# Mutating a nanobody against a bacterial DUF4440 protein

A lone histidine sits in a loop of the target, a bacterial DUF4440 domain-containing protein, beside aliphatic and aromatic side chains from neighbouring strands. A short helical stretch and glycine-containing loops complete the site. The binder is a nanobody, and every structure and outcome described here comes from computation, with nothing measured at the bench.

Target sequence: MEQTIIDLSKNKWDWMRERRLEELSNLFHEKAVFVHMGATFSKNEELDVLKSGSILYKNADIQETSVQIIGSTAILLNKIRLVAVVGGNEVTNPFVVTEVYVLQEDQWKLGSMSFTKLLVP

Starting nanobody: DVQLVESGGGLVQAGGSLRVSCAASGRTSSIFAMGWFRQAPGKEREFVAAIVYIWLSIYYADSVKGRFTISRDSAKNTVYLQMNSLKPEDTAVYYCAAIKIGSGGNAGEEKYYNYWGQGTQVTVSS

Modelled complex:
């Protein structure tokens, strides 16, 4: 169960980098919310920014991963160094990214993803 | 859909400071980025600064780096441009602009901006 969530998260990062929108749409819950430190997107808005190239994920260097299973909810934390092109400019950020998965109809769906920038070394 | 209103322009002496503001109204949840452009008489409009709402990613034109600071007050749907160490060559009409979610492109290129304010005059005297 815990490894299933870890594998989903790894696939999600690959699909985001590769802009595989159908796979992401199948993973994302219809009510999913995405928090980007100043913007909160719905599922369709998250897919739109990937589709348009407003965000291009270049490299997600996953450094640490933890998972907590709480009933039908899984909370995954990824400590990452993320290289992305945002609004046409390449940036590198140290994040802890929170990913909340919910079990719906025997399938884990991503319900939320939140980027928290690490402010200390 | 989105309306942008600039304010805070005026006359200031060289070496002085000025802050211009851009208030957004309407469908502000659709905004991906806000930027400032400026146009001096007889010149093409040029990029000054942008704040992309994703991870608060901020970009400046080289000519203003270290002197200008863009910031956002999300509660007021307002973006500010703090202009310090002003020079006569900073004299221009300053335009606020916004990119909607899904428009793509580069926040330093005016062609990707969907919404534009009417501009505010900044005049720097020697």

Numbering runs sequentially along each chain and follows no antibody scheme. Each variant is made from, and compared with, the parent sequence, meaning the best design so far.

## 1. L56I

Leu56 in the binder's CDR2 rests against target Gly38. With isoleucine there, predicted affinity is essentially unchanged, and the parent sequence stays. Ile56 only grazes target Met37, suggesting that leucine's contact contributes little.

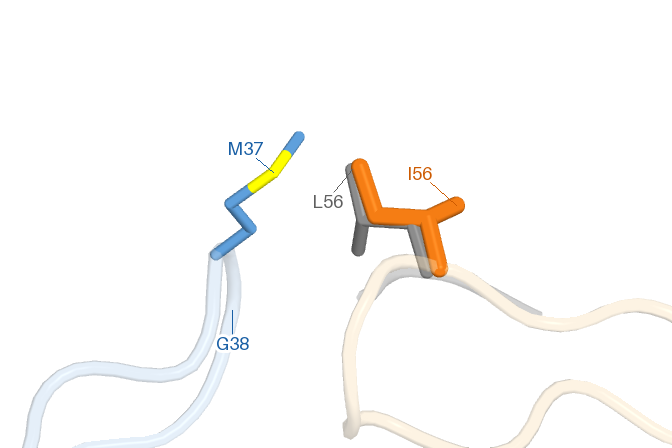
L56I beside target Met37 and Gly38, with the old side chain gray, the new one orange and target residues blue. Throughout, dashed lines are the polar contacts of just the one model drawn; a bond that most other predictions lack is treated as absent in the text.

## 2. G105P

Gly105 in CDR3 brushes target Ser52, Gly87 and Gly88. The proline variant is predicted to bind more tightly and becomes the parent sequence. Pro105 lies against target Gly53 and forms a main-chain hydrogen bond with Gly88. Replacing a flexible glycine probably helps settle the loop.

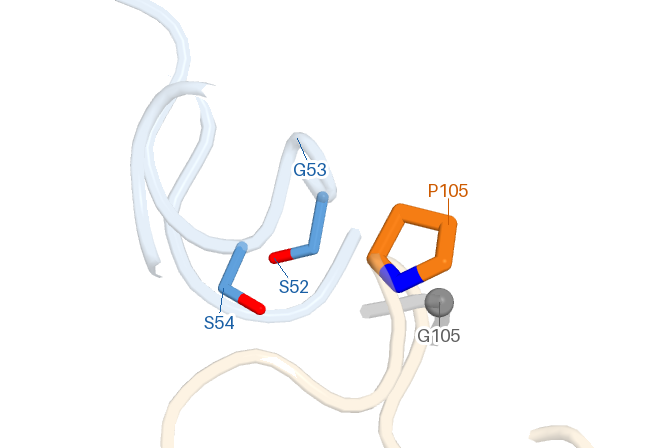
G105P with target Ser52, Gly53 and Ser54.

## 3. P105R

Arginine now replaces the proline that contacts target Gly53 and Gly88. The variant scores level with the parent sequence, so Pro105 remains. Arg105 preserves both interactions, which implies that the proline ring itself is dispensable.

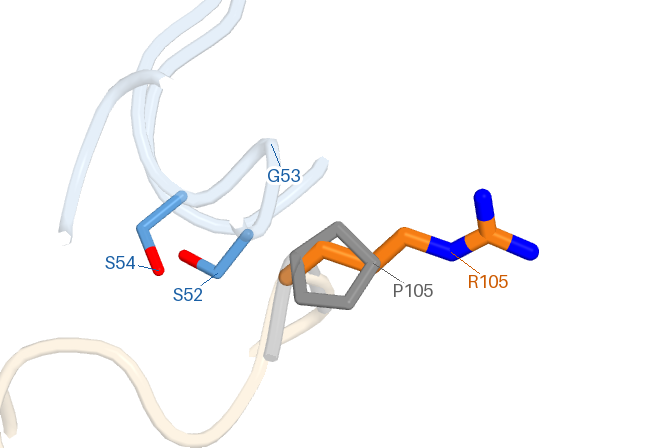
P105R with target Ser52, Gly53 and Ser54.

## 4. W55G

Trp55 in CDR2 hydrogen-bonds to target His36 and the Met37 backbone, and nestles among Tyr57, Leu82, Ala84, Val86, Val91, Phe95 and Phe115. Mutation to glycine is expected to reduce affinity sharply and is discarded. Only the main-chain bond to Met37 survives at this position. Binder Phe32 picks up target Ile55, but that apparently cannot compensate for an emptied hydrophobic pocket.

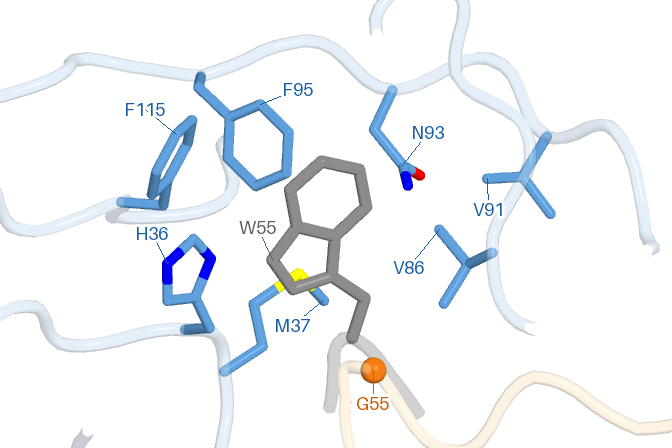
W55G with target His36, Met37, Val86, Phe95 and their neighbours.

## 5. W55G and P105G

This variant removes both the tryptophan beside target His36 and the proline against Gly53. It scores far below the parent sequence and is dropped. The complex cannot be placed reliably, so there are no contacts to interpret. W55G alone is already very costly, leaving the share of P105G unclear.

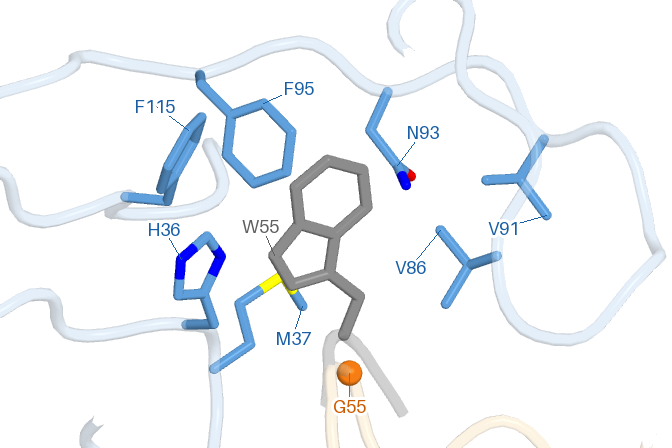
W55G with target residues including His36, Val86, Phe95 and Phe115.

## 6. S57T

Ser57 in CDR2 makes only glancing contact with target Val86. The threonine variant outperforms in silico and is carried forward. Thr57 sits properly against Val86, plausibly because its extra methyl group suits that nonpolar surface. Nearby, binder Tyr53 gains a main-chain bond to target Gly38, Trp55 meets Met37 and Leu56 meets Gly38, while Phe32 leaves Val49.

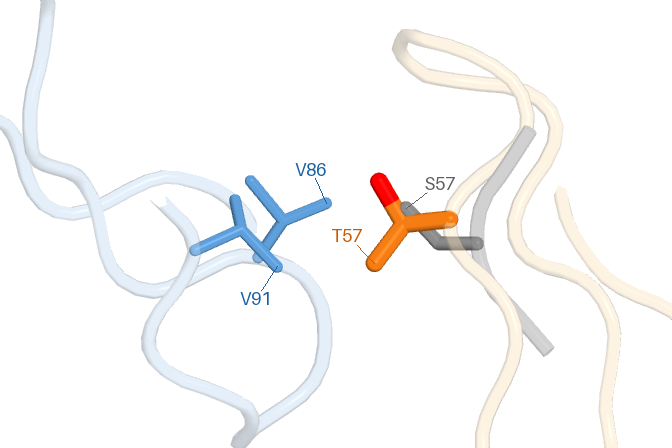
S57T with target Val86 and Val91.

## 7. G102F

Gly102 in CDR3 skims Asp48 and Ser52 on the target helix. Phenylalanine here is inferior by the score, and glycine stays. The ring reaches target Glu45, Asp48 and Val49, while binder Ile101 trades Glu45 for Val49. More contact need not help: an aromatic ring may be a poor partner for these carboxylates, or the loop may need glycine's freedom.

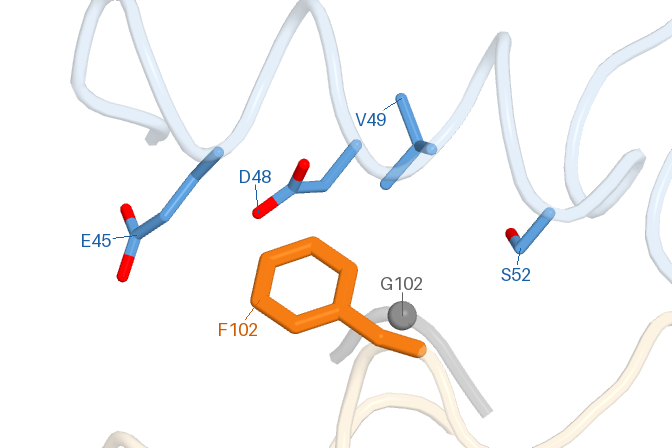
G102F with target Glu45, Asp48, Val49 and Ser52.

## 8. N114D

Asn114, late in CDR3, has no persistent contact with the target. Aspartate leaves predicted affinity about where it is and is not adopted. It makes no lasting contact either, so the added charge presumably lies too far away to matter.

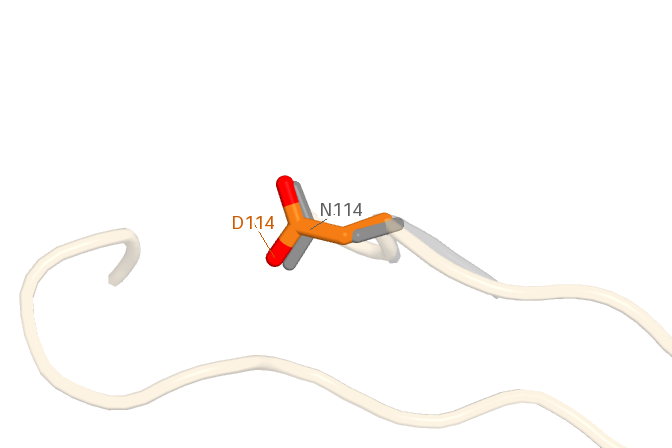
N114D, with no target residue close enough to draw.

## 9. W55I

Isoleucine takes the place of Trp55, which bonds to target His36 and fills the pocket around Phe95. The variant is predicted to bind far more weakly and is set aside. Ile55 engages only target Met37, and binder Val52, Tyr53 and Leu56 lose contacts too, despite gains at Phe32 and Tyr59. Hydrophobicity alone seems insufficient without the indole's reach and hydrogen-bond donor.

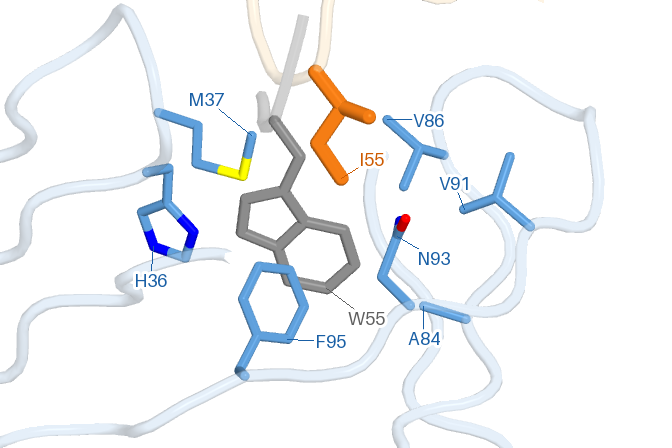
W55I with target His36, Met37, Ala84, Phe95 and their neighbours.

## 10. G102S and N106R

In CDR3, Gly102 lightly touches target Asp48 and Ser52, while Asn106 does the same at Gly87 and Gly88. The double mutant underperforms in silico, and neither mutation is kept. Ser102 and Arg106 make the same faint contacts, which leave the decline unexplained. It would fit a preference for glycine at 102, but either mutation could be responsible.

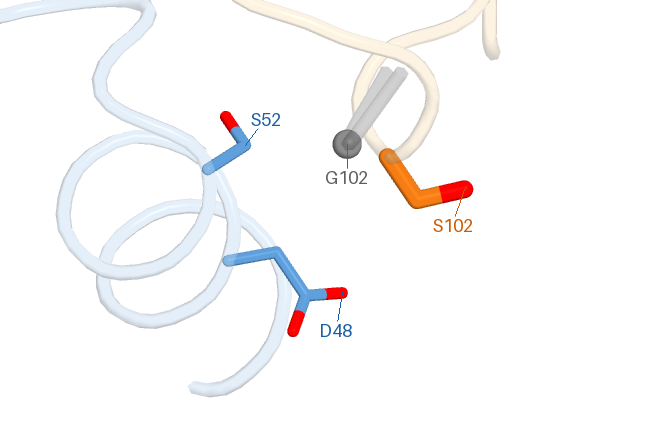
G102S with target Asp48 and Ser52.

## 11. P105G

This mutation returns Pro105, the partner of target Gly53 and Gly88, to glycine, now with Thr57 present. It is expected to reduce affinity, so proline is retained. The Gly53 contact and Gly88 hydrogen bond disappear, and binder Thr57 slips off Val86, although Phe32, Tyr59 and Asn106 gain contacts. Since arginine serves as well as proline, glycine's flexibility or lack of a side chain is the likely weakness.

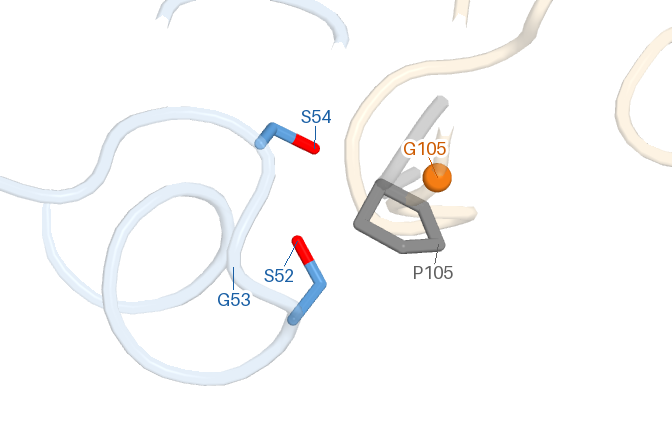
P105G with target Ser52, Gly53 and Ser54.

## 12. T57M

Thr57, which leans on target Val86, becomes methionine. The two sequences are comparable by the score, and threonine stays. Met57 keeps Val86 and extends to Val91, while binder Tyr59 bonds to the Val86 backbone. Covering Val86 may be all this position has to offer.

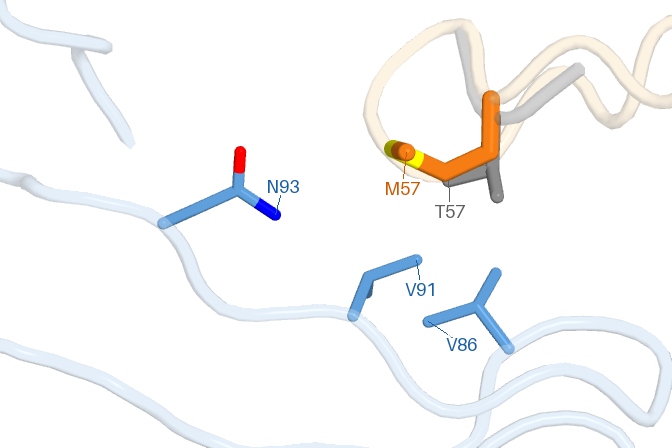
T57M with target Val86, Val91 and Asn93.

## 13. Y59P

Tyr59 in CDR2 lies against target Asn89. Proline makes no appreciable difference in silico, and the parent sequence stands. Pro59 still touches Asn89, and binder Phe32 gains target Phe41. The aromatic ring appears unnecessary.

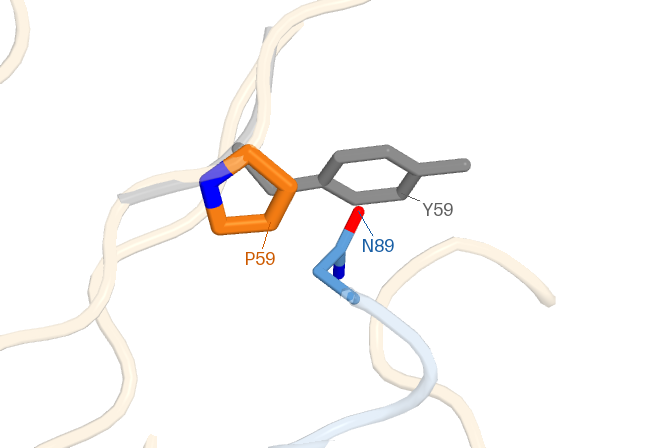
Y59P with target Asn89.

## 14. I54V and L56I

These mutations flank Trp55: Ile54 contacts target His36, Phe41, Ile55 and Val86, and Leu56 contacts Gly38. Together they are expected to enhance affinity, and both enter the parent sequence. Val54 keeps the same partners, Ile56 just brushes Met37 and Gly38, and binder Phe32 gains Phe41 and Val49. The smaller valine might let CDR1 settle closer. However, I54V is not tested alone, and the neutral L56I result comes from an earlier background, so the credit stays with the pair.

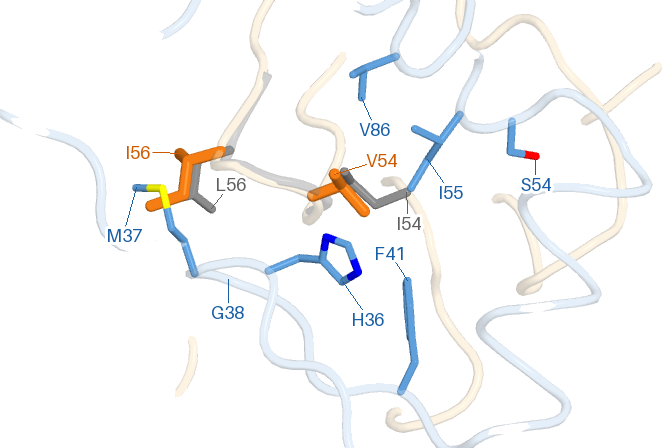
I54V and L56I with target residues including His36, Met37, Gly38, Phe41 and Ile55.

## 15. Y59L

Leucine is next to replace Tyr59 beside target Asn89. Predicted binding holds steady, so tyrosine remains. Leu59 maintains the contact, binder Thr57 also reaches Asn89, and the Ile58 backbone hydrogen-bonds to it. As with proline, this edge of the interface seems tolerant of different side chains.

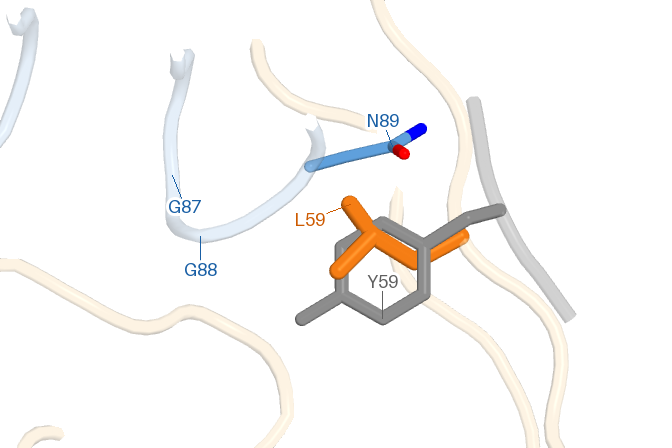
Y59L with target Gly87, Gly88 and Asn89.

## 16. Y53F

Tyr53 in CDR2 makes a main-chain hydrogen bond with target Gly38. The phenylalanine variant scores on a par with the parent sequence and is not taken up. The bond persists, as one would expect when the missing hydroxyl plays no part in it.

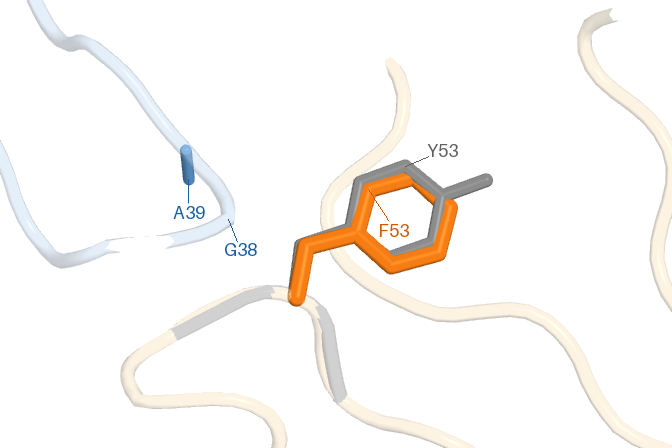
Y53F with target Gly38 and Ala39.

## 17. G104D

The backbone of Gly104 in CDR3 hydrogen-bonds to target Ser54. With aspartate, the nanobody is predicted to bind more weakly, and the mutation is rejected. Asp104 loses the bond and merely grazes Ser52, although binder Pro105 now meets Ser54 and Tyr59 bonds to the Asn89 backbone. Glycine probably permits a close approach that a charged side chain disrupts.

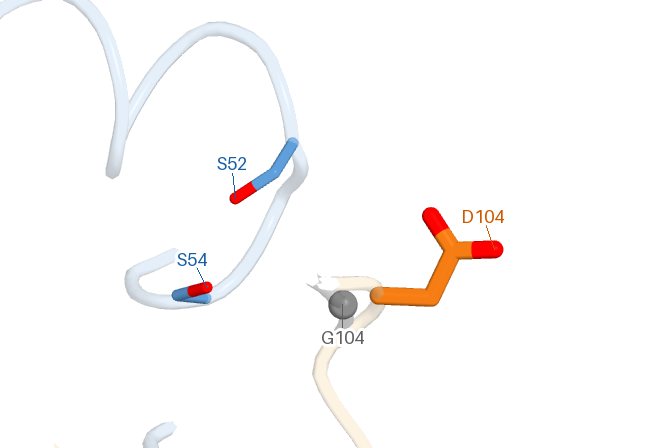
G104D with target Ser52 and Ser54.

## 18. W55Y

Tyrosine offers a different aromatic ring in place of Trp55, which spans the target pocket from His36 to Phe115. The variant is markedly inferior by the score, and tryptophan stays. Tyr55 still hydrogen-bonds to His36 and touches Met37, Val86 and Phe95, but misses target Tyr57, Leu82, Ala84 and Phe115. Binder Phe32 and Tyr53 also lose contacts. Like glycine and isoleucine, tyrosine appears too small to fill the pocket.

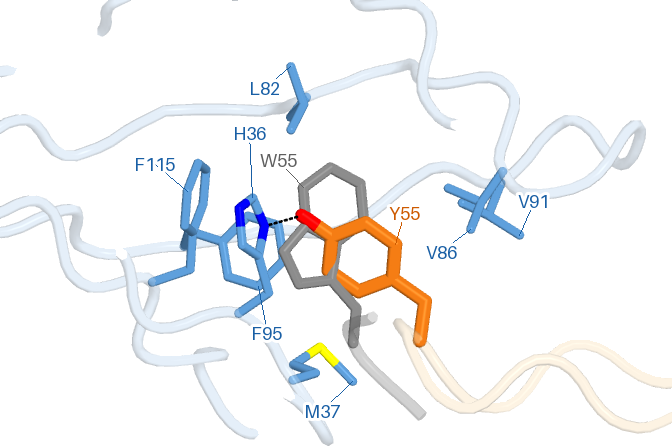
W55Y with target His36, Met37, Leu82, Phe95, Phe115 and their neighbours.

## What this target wants from a binder

The best design is variant 14, carrying I54V, L56I, S57T and G105P. It scores far above the starting nanobody, and its interface is predicted with confidence.

Final nanobody: DVQLVESGGGLVQAGGSLRVSCAASGRTSSIFAMGWFRQAPGKEREFVAAIVYVWITIYYADSVKGRFTISRDSAKNTVYLQMNSLKPEDTAVYYCAAIKIGSGPNAGEEKYYNYWGQGTQVTVSS

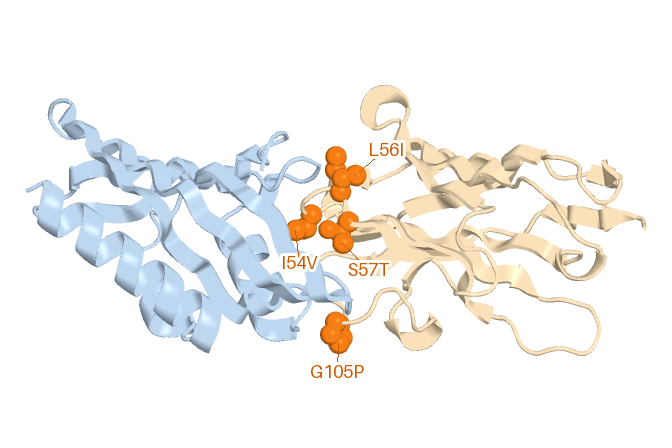
The final complex, with the target pale blue, the binder pale orange and side chains that differ from the start as orange spheres.

Above all, the predictions favor tryptophan at binder position 55, bonded to target His36 and filling the hydrophobic pocket. Around it, they favor Val54 paired with Ile56, and threonine or methionine at 57 to cover target Val86. Binder Phe32, Val52 and Ile101 add nonpolar contacts, and Arg72 bonds to the Gly38 backbone, though none of these is tested by mutation.

In CDR3, the modelled fit relies largely on main-chain hydrogen bonds to target Ser54, Gly87 and Gly88. Glycine is favored at 102 and 104, and proline or arginine at 105. Positions 53, 59 and 114 accept the substitutions tried without benefit. The changes to avoid, by these predictions, are a smaller residue at 55, phenylalanine at 102, aspartate at 104, glycine at 105, and Ser102 combined with Arg106.